The target is a STAS/SEC14 domain-containing protein from Flavobacteriaceae.

Target sequence, possibly a single domain: MPNKIEHTVYPEYIEITMYGTILPSVEKAEALQRWSKILDLCKKENRKKVLAVSHFEGVYQIDTSFNLVENAGKLGWDHSYKLALVVEDKERFLRLMFIETAMIQYGYEMKLFDKKRAAIKWLLE

Starting antibody Fv, with heavy chain (HC) and light chain (LC) each numbered sequentially: VH: EVQLVQSGGGLVQPGRSLRLSCTASGFTFSHGAVSWVRQAPGKGLEWVGFIRNKANSYTTEYAASVKGRFTISRDDSKSIAYLQMNSLKTEDTAVYYCTRRRIFQLYWGQGTLVTVSS VL: DVVMTQSPLSLPVTPGEPASISCRSSQSLLLSNGFSLLDWYLQKPGQSPQLLIYLASNRASGVPDRFSGSGSGTDFTLKISRVEAEDVGVYYCMQTDRPLRYTFGPGTKVDIK

The predicted pose of the binder on its target:
Amino acid sequence: MPNKIEHTVYPEYIEITMYGTILPSVEKAEALQRWSKILDLCKKENRKKVLAVSHFEGVYQIDTSFNLVENAGKLGWDHSYKLALVVEDKERFLRLMFIETAMIQYGYEMKLFDKKRAAIKWLLE
Amino acid sequence: EVQLVQSGGGLVQPGRSLRLSCTASGFTFSHGAVSWVRQAPGKGLEWVGFIRNKANSYTTEYAASVKGRFTISRDDSKSIAYLQMNSLKTEDTAVYYCTRRRIFQLYWGQGTLVTVSS
Amino acid sequence: DVVMTQSPLSLPVTPGEPASISCRSSQSLLLSNGFSLLDWYLQKPGQSPQLLIYLASNRASGVPDRFSGSGSGTDFTLKISRVEAEDVGVYYCMQTDRPLRYTFGPGTKVDIK
Repeated sequence: MPNKIEHTVYPEYIEITMYGTILPSVEKAEALQRWSKILDLCKKENRKKVLAVSHFEGVYQIDTSFNLVENAGKLGWDHSYKLALVVEDKERFLRLMFIETAMIQYGYEMKLFDKKRAAIKWLLE
Repeated sequence: EVQLVQSGGGLVQPGRSLRLSCTASGFTFSHGAVSWVRQAPGKGLEWVGFIRNKANSYTTEYAASVKGRFTISRDDSKSIAYLQMNSLKTEDTAVYYCTRRRIFQLYWGQGTLVTVSS
Repeated sequence: DVVMTQSPLSLPVTPGEPASISCRSSQSLLLSNGFSLLDWYLQKPGQSPQLLIYLASNRASGVPDRFSGSGSGTDFTLKISRVEAEDVGVYYCMQTDRPLRYTFGPGTKVDIK
């Protein structure tokens, strides 16, 4: 599956759908670039509520995910954003629970979901 | 190697001012918030306040015991955080630590003793 | 504000014996994902605090397996299965439910009998 980002703008939120395969040799750089692009889209469309749906093949090394948490501020992610991340793969979901928790401890509003419908409901509360 | 090196402590009289510094190395200082924690002699740890990063507009919060007297600031270009302590009281006598969260861990400076005495 | 309490406040121990420290928060620290926002720190004499346990039960890197944490919500326990001389110091629980605004327990001083 080639890497791509699709988006749909709704009245109260932006939906981002991500496809691709994680390549270990470049995964940190690609992750930063992807989330930088996502944030640029959020700013362009003036949306702070974000539904991110992940269809990636493969799993980030945990260090890559922690690097994203540490760099969220540099990317321009602030505490006014609300992120619902949808991951249907059970193994990836369990690993990302630590990332969800780290983001919360940094003061960010983020929640992990395995179903898109539940994520939308939470995002619009 | 992540390091937080502190300076600026000492003995001062009540009502006077003192500024503490916390210099960071071995990580990107500008990406995160900095917190100050103090420990009175023979006592436990007490949160003093924090300053957020640039992305969160450098906002600050303070413990009630120091609000209005202490000011936290930072200079990201120098990787330094400051604690400006005004109108010092004898109750402010403590070792002051700067701290910085990195994922699940707080990194701590070596501590700086401030003694407020007549 | 979240109030943290610890018991006991002073714990004299004999090397080789187990030790247990309790921590209680005035509010639940439980996240919907099942983690509790409670960390344990050890301050050895003359040193800055160092992390032992994060998120109630996860040992930090380099921490010996004789240290373990348990509990959820409002009640937490730190256990040392066999106390060693280097374990002397003050043990603090710390809540992180209020991001960046940490609240510490009063500390438990562990010392050799």

All structures and outcomes here are computed rather than measured, so every statement about binding is a prediction from a modeled interface.

What does HC A55I do in CDR-H2? Predicted affinity rises, and this mutant becomes the parent sequence, the baseline for further mutations. Alanine reaches only target G73, whereas isoleucine also covers target loop residues G76 and D78. Glycines leave exposed backbone that a branched hydrophobic side chain can probably settle against. HC R101 also gains a hydrogen bond to target Q105.

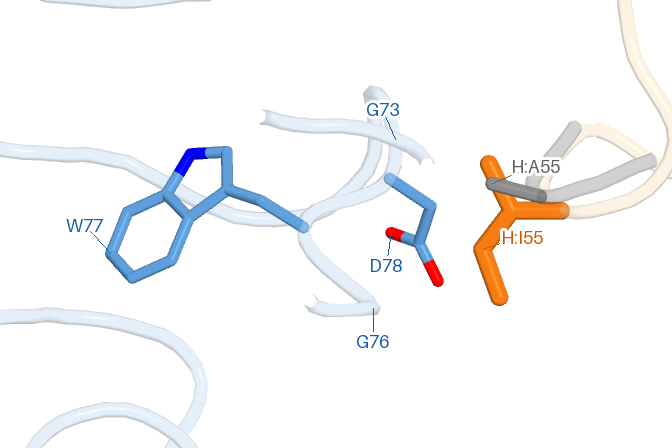
HC A55I beside target G73, G76, W77 and D78, with the old side chain gray, the new one orange and the target blue. Throughout, dashed lines are the polar contacts of just the one model drawn; the description keeps to bonds found in a majority of the models.

How does LC F35Q fare in CDR-L1? It ranks about level, so the parent sequence stays. Phenylalanine lies against target helix residues M97, F98 and T101. Glutamine keeps F98 and hydrogen-bonds to T101, while LC N33 takes over at M97. Polar contacts may be compensating for the lost ring.

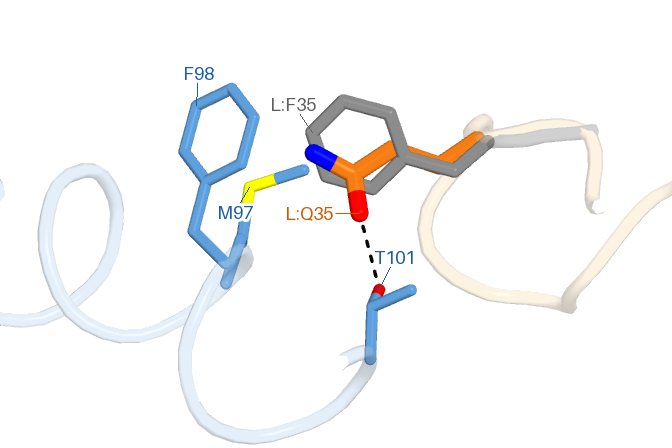
LC F35Q with target M97, F98 and T101.

Does LC P99M in CDR-L3 change anything? Predicted affinity holds steady, and the mutation is set aside. Proline rests on target G107, but methionine finds no lasting partner. LC L100 gains contact with target Y106 while LC T96 loses its hydrogen bond to target Q105, changes that may cancel.

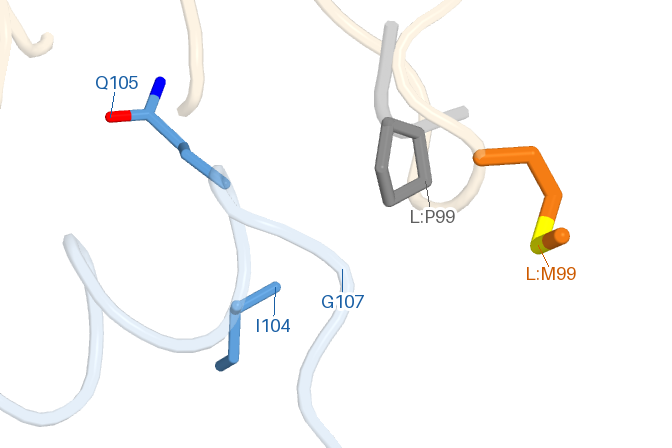
LC P99M with target I104, Q105 and G107.

What happens when HC R100E is paired with LC L37F? Predicted affinity falls sharply, and neither is kept. The arginine in CDR-H3 forms a salt bridge with target E70; glutamate loses it and may be repelled. In CDR-L1, phenylalanine adds target T101 to leucine's contact with Q105, but LC T96 loses its bond to Q105. Either mutation could be costly.

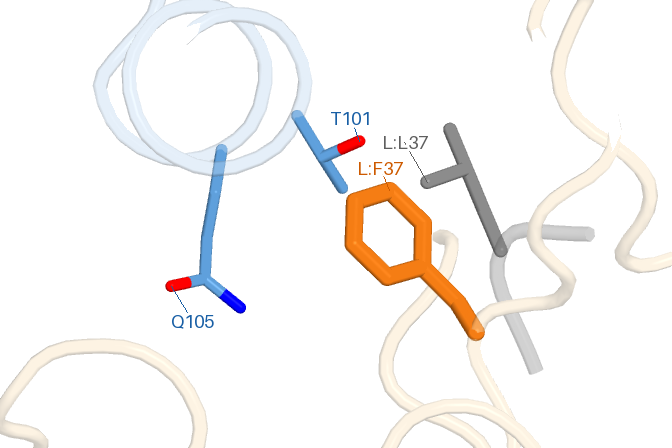
LC L37F with target T101 and Q105.

And HC H31A with LC F35V? This mutant ranks far lower and is dropped. Histidine in CDR-H1 hydrogen-bonds to target N71 and leans on K74, whereas alanine meets only E70. Valine merely grazes target T101, giving up M97 and F98. Both side chains may be too short, though their effects cannot be separated.

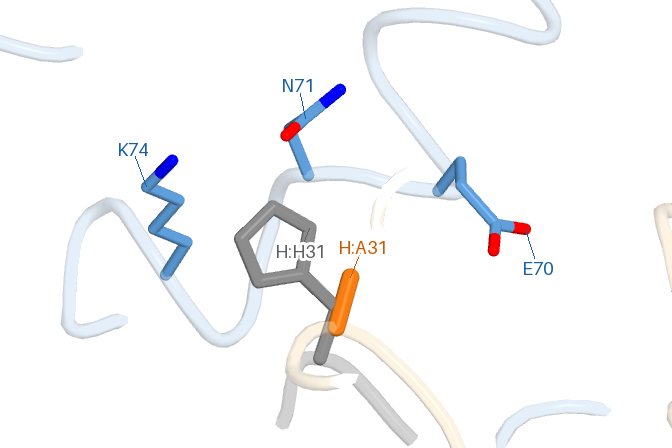
HC H31A with target E70, N71 and K74.

What comes of combining HC I55L and HC N56H? A large fall in predicted affinity leaves the parent sequence in place. Leucine keeps target G73 but misses G76 and D78. Histidine still hydrogen-bonds to target H79, yet lacks asparagine's bond to that residue's backbone and its contact with D78. Together they seem to fit this loop poorly, and contacts made by HC R101 and LC P99 also slip.

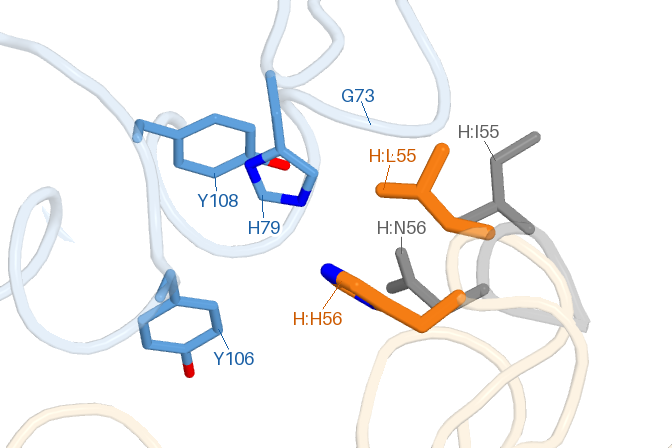
HC I55L and N56H with target G73, H79, Y106 and Y108, the old binder overlaid on the new pose.

Where does HC R52M plus LC N58Y rank? It ranks higher, and both mutations join the parent sequence. In CDR-H2, methionine replaces arginine's hydrogen bond to target H79 with nonpolar contact. In CDR-L2, tyrosine meets target F98 as asparagine did, but its ring plausibly suits an aromatic partner better. Neither can be credited alone.

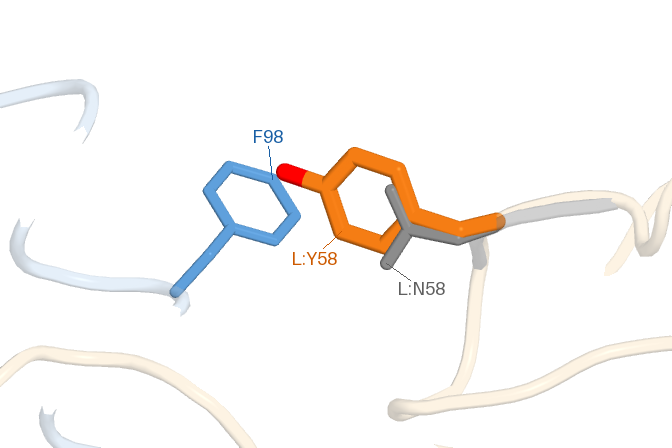
LC N58Y with target F98.

What is the effect of HC I103Y with LC L55S? Predicted affinity drops steeply, so both are discarded. At this CDR-H3 position, tyrosine retains target F66 and the backbone hydrogen bond to Y106, but loses V69. Serine in CDR-L2 only brushes target T101, where leucine covers F98 and T101. Poorer hydrophobic fit at either site could explain the result.

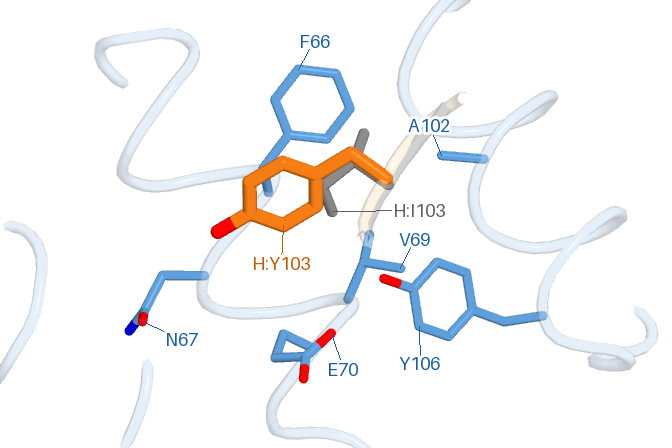
HC I103Y with target F66, N67, V69, E70, A102 and Y106.

How does HC R100H compare with the parent sequence? It ranks much lower and is not adopted. Histidine, shorter and mostly uncharged, makes no stable target contact, so the salt bridge to target E70 disappears. Neighboring HC R101 also loses its hydrogen bond to target Q105. This single mutation suggests that arginine's reach and charge matter.

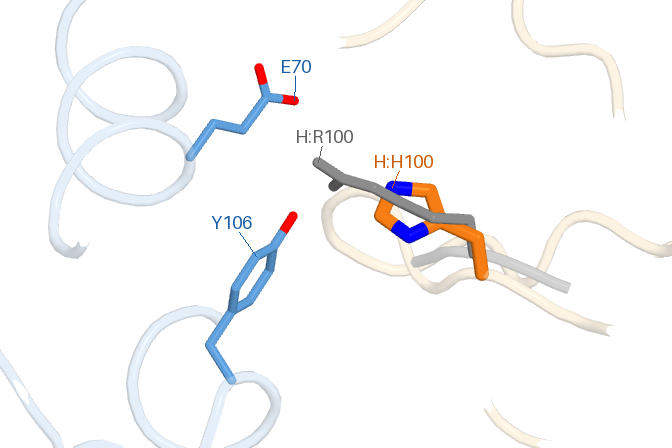
HC R100H with target E70 and Y106.

What about HC I55G together with HC R101S? The mutant ranks far lower and is left behind. In the parent sequence, isoleucine covers target G73, G76 and D78, and the CDR-H3 arginine engages target Q105 and Y106. Shrinking both plausibly removes support in separate places, but the modeled pose is too uncertain to reveal the new contacts.

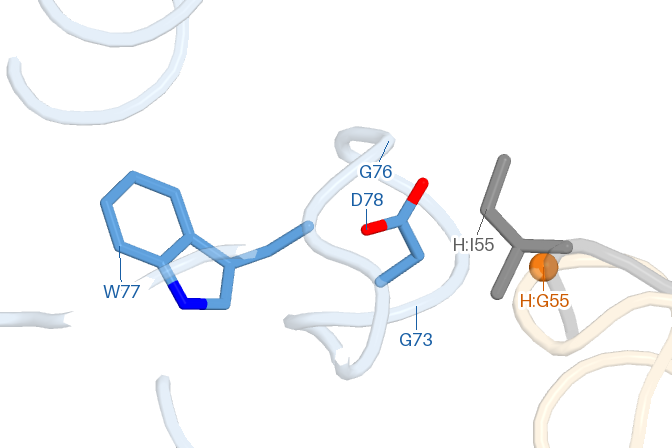
HC I55G with target G73, G76, W77 and D78, the mutant overlaid on the earlier pose.

How does the interface respond to LC L100F? Predicted affinity rises, and the mutation enters the parent sequence. Leucine at this CDR-L3 position has no consistent target partner, while phenylalanine reaches Y106 at the end of a target helix. The larger ring probably adds useful aromatic contact.

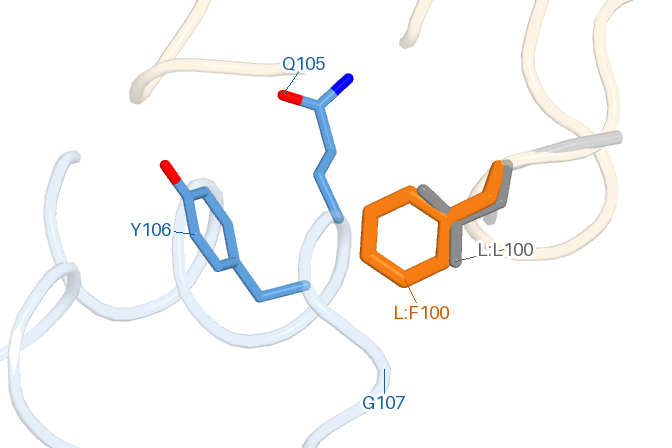
LC L100F with target Q105, Y106 and G107.

What do HC H31Y and LC T96D do together? The ranking is essentially unchanged, and neither is carried forward. Tyrosine keeps histidine's contact with target K74, adds a hydrogen bond to it and touches N71. Aspartate in CDR-L3 hydrogen-bonds to target Q105, which threonine no longer holds. The new bonds may only repay the cost of displacing water.

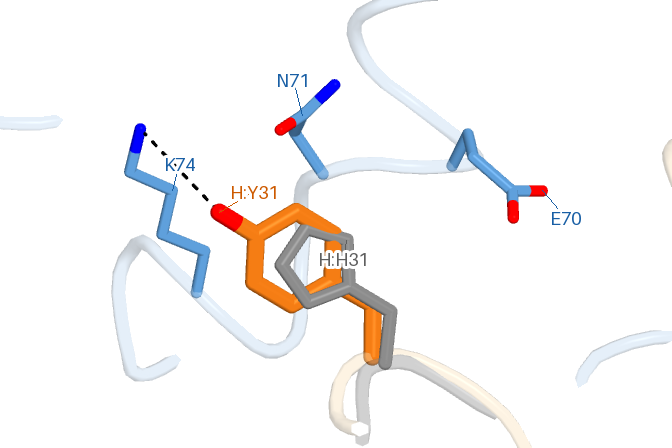
HC H31Y with target E70, N71 and K74.

How does HC N56S perform alongside LC L31Q? Predicted affinity falls a long way, and the parent sequence stands. Serine hydrogen-bonds to target H79 but loses asparagine's backbone bond there and its contact with D78. In CDR-L1, leucine sits against target T101, whereas glutamine just skims I104. Either loss could be responsible.

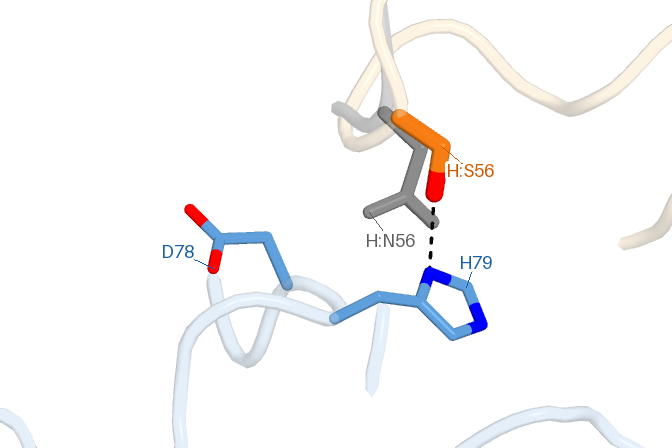
HC N56S with target D78 and H79.

Do HC R102S and LC Y58W shift the ranking? It stays about the same, so neither is retained. This CDR-H3 arginine has only glancing contact with target E70 and Y106, and serine hydrogen-bonds to E70. Tryptophan meets target F98 just as tyrosine does. Both positions appear tolerant, unless opposing effects cancel.

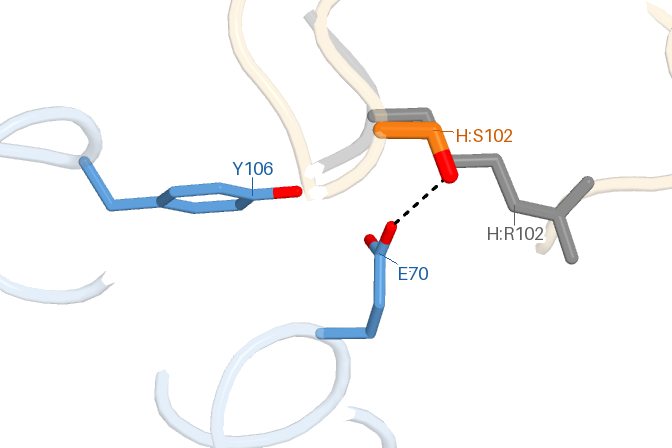
HC R102S with target E70 and Y106.

What follows from LC F35M? Predicted affinity shows no clear change, and phenylalanine stays. Methionine preserves the contacts with target M97, F98 and T101. As with glutamine, a sufficiently long side chain seems able to stand in for the ring.

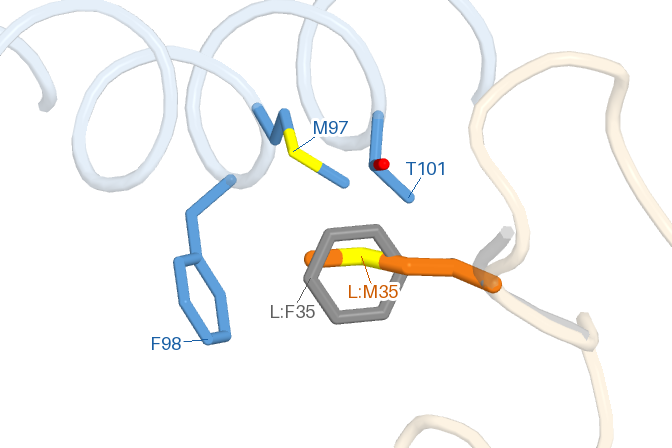
LC F35M with target M97, F98 and T101.

Where does LC L37Y land? It ranks far lower and is rejected. Tyrosine extends leucine's contact with target Q105 to T101 and I104, but LC L31 loses its hold on T101. The ring may crowd its neighbor, and the earlier mutant with phenylalanine here also ranks far lower. Touching more of the target does not guarantee a better fit.

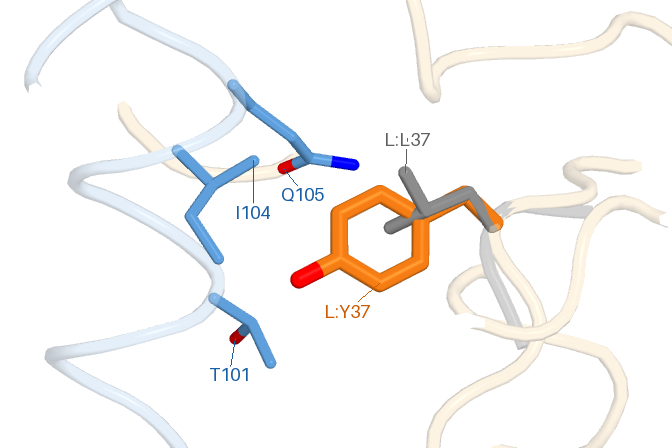
LC L37Y with target T101, I104 and Q105.

The best design carries HC R52M, HC A55I, LC N58Y and LC L100F. It ranks far higher than the start, with a confidently predicted interface.

Final sequence: VH: EVQLVQSGGGLVQPGRSLRLSCTASGFTFSHGAVSWVRQAPGKGLEWVGFIMNKINSYTTEYAASVKGRFTISRDDSKSIAYLQMNSLKTEDTAVYYCTRRRIFQLYWGQGTLVTVSS VL: DVVMTQSPLSLPVTPGEPASISCRSSQSLLLSNGFSLLDWYLQKPGQSPQLLIYLASYRASGVPDRFSGSGSGTDFTLKISRVEAEDVGVYYCMQTDRPFRYTFGPGTKVDIK

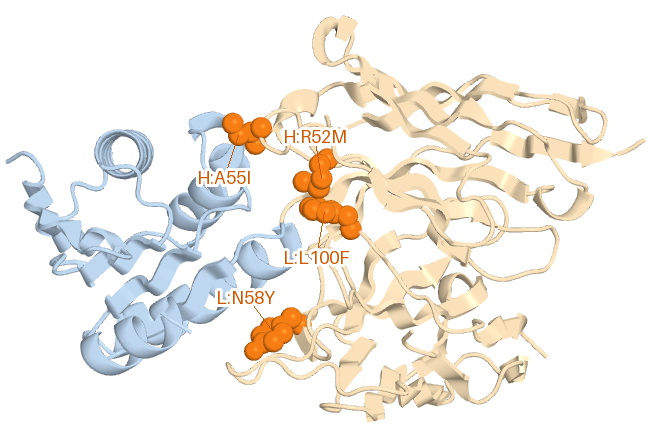
The final complex, with the target pale blue, the binder pale orange and side chains that differ from the start as orange spheres.

Against this target, the predictions most clearly favor arginine at HC 100 opposite target E70, isoleucine at HC 55 over target G73, G76 and D78, and phenylalanine at LC 100 against target Y106. They also favor HC M52 at target H79 and LC Y58 at target F98, as a pair.

The modeled hydrophobic core places HC I103 and F104 and LC L31, F35 and L55 against target helix residues F66, V69, M97, F98, T101 and A102. Around it, HC N56 hydrogen-bonds to the backbone of target H79, HC R101 to target Q105, and LC N33 to target E100 and T101. LC 35 accepts glutamine or methionine, and LC 99 accepts methionine.

The predictions argue against losing the salt bridge to target E70 or placing an aromatic ring at LC 37. Less certainly, because these mutations come in pairs, they disfavor replacing HC N56 or I103, shortening HC 31, 55 or 101 or LC 35, and making LC 31 or 55 polar.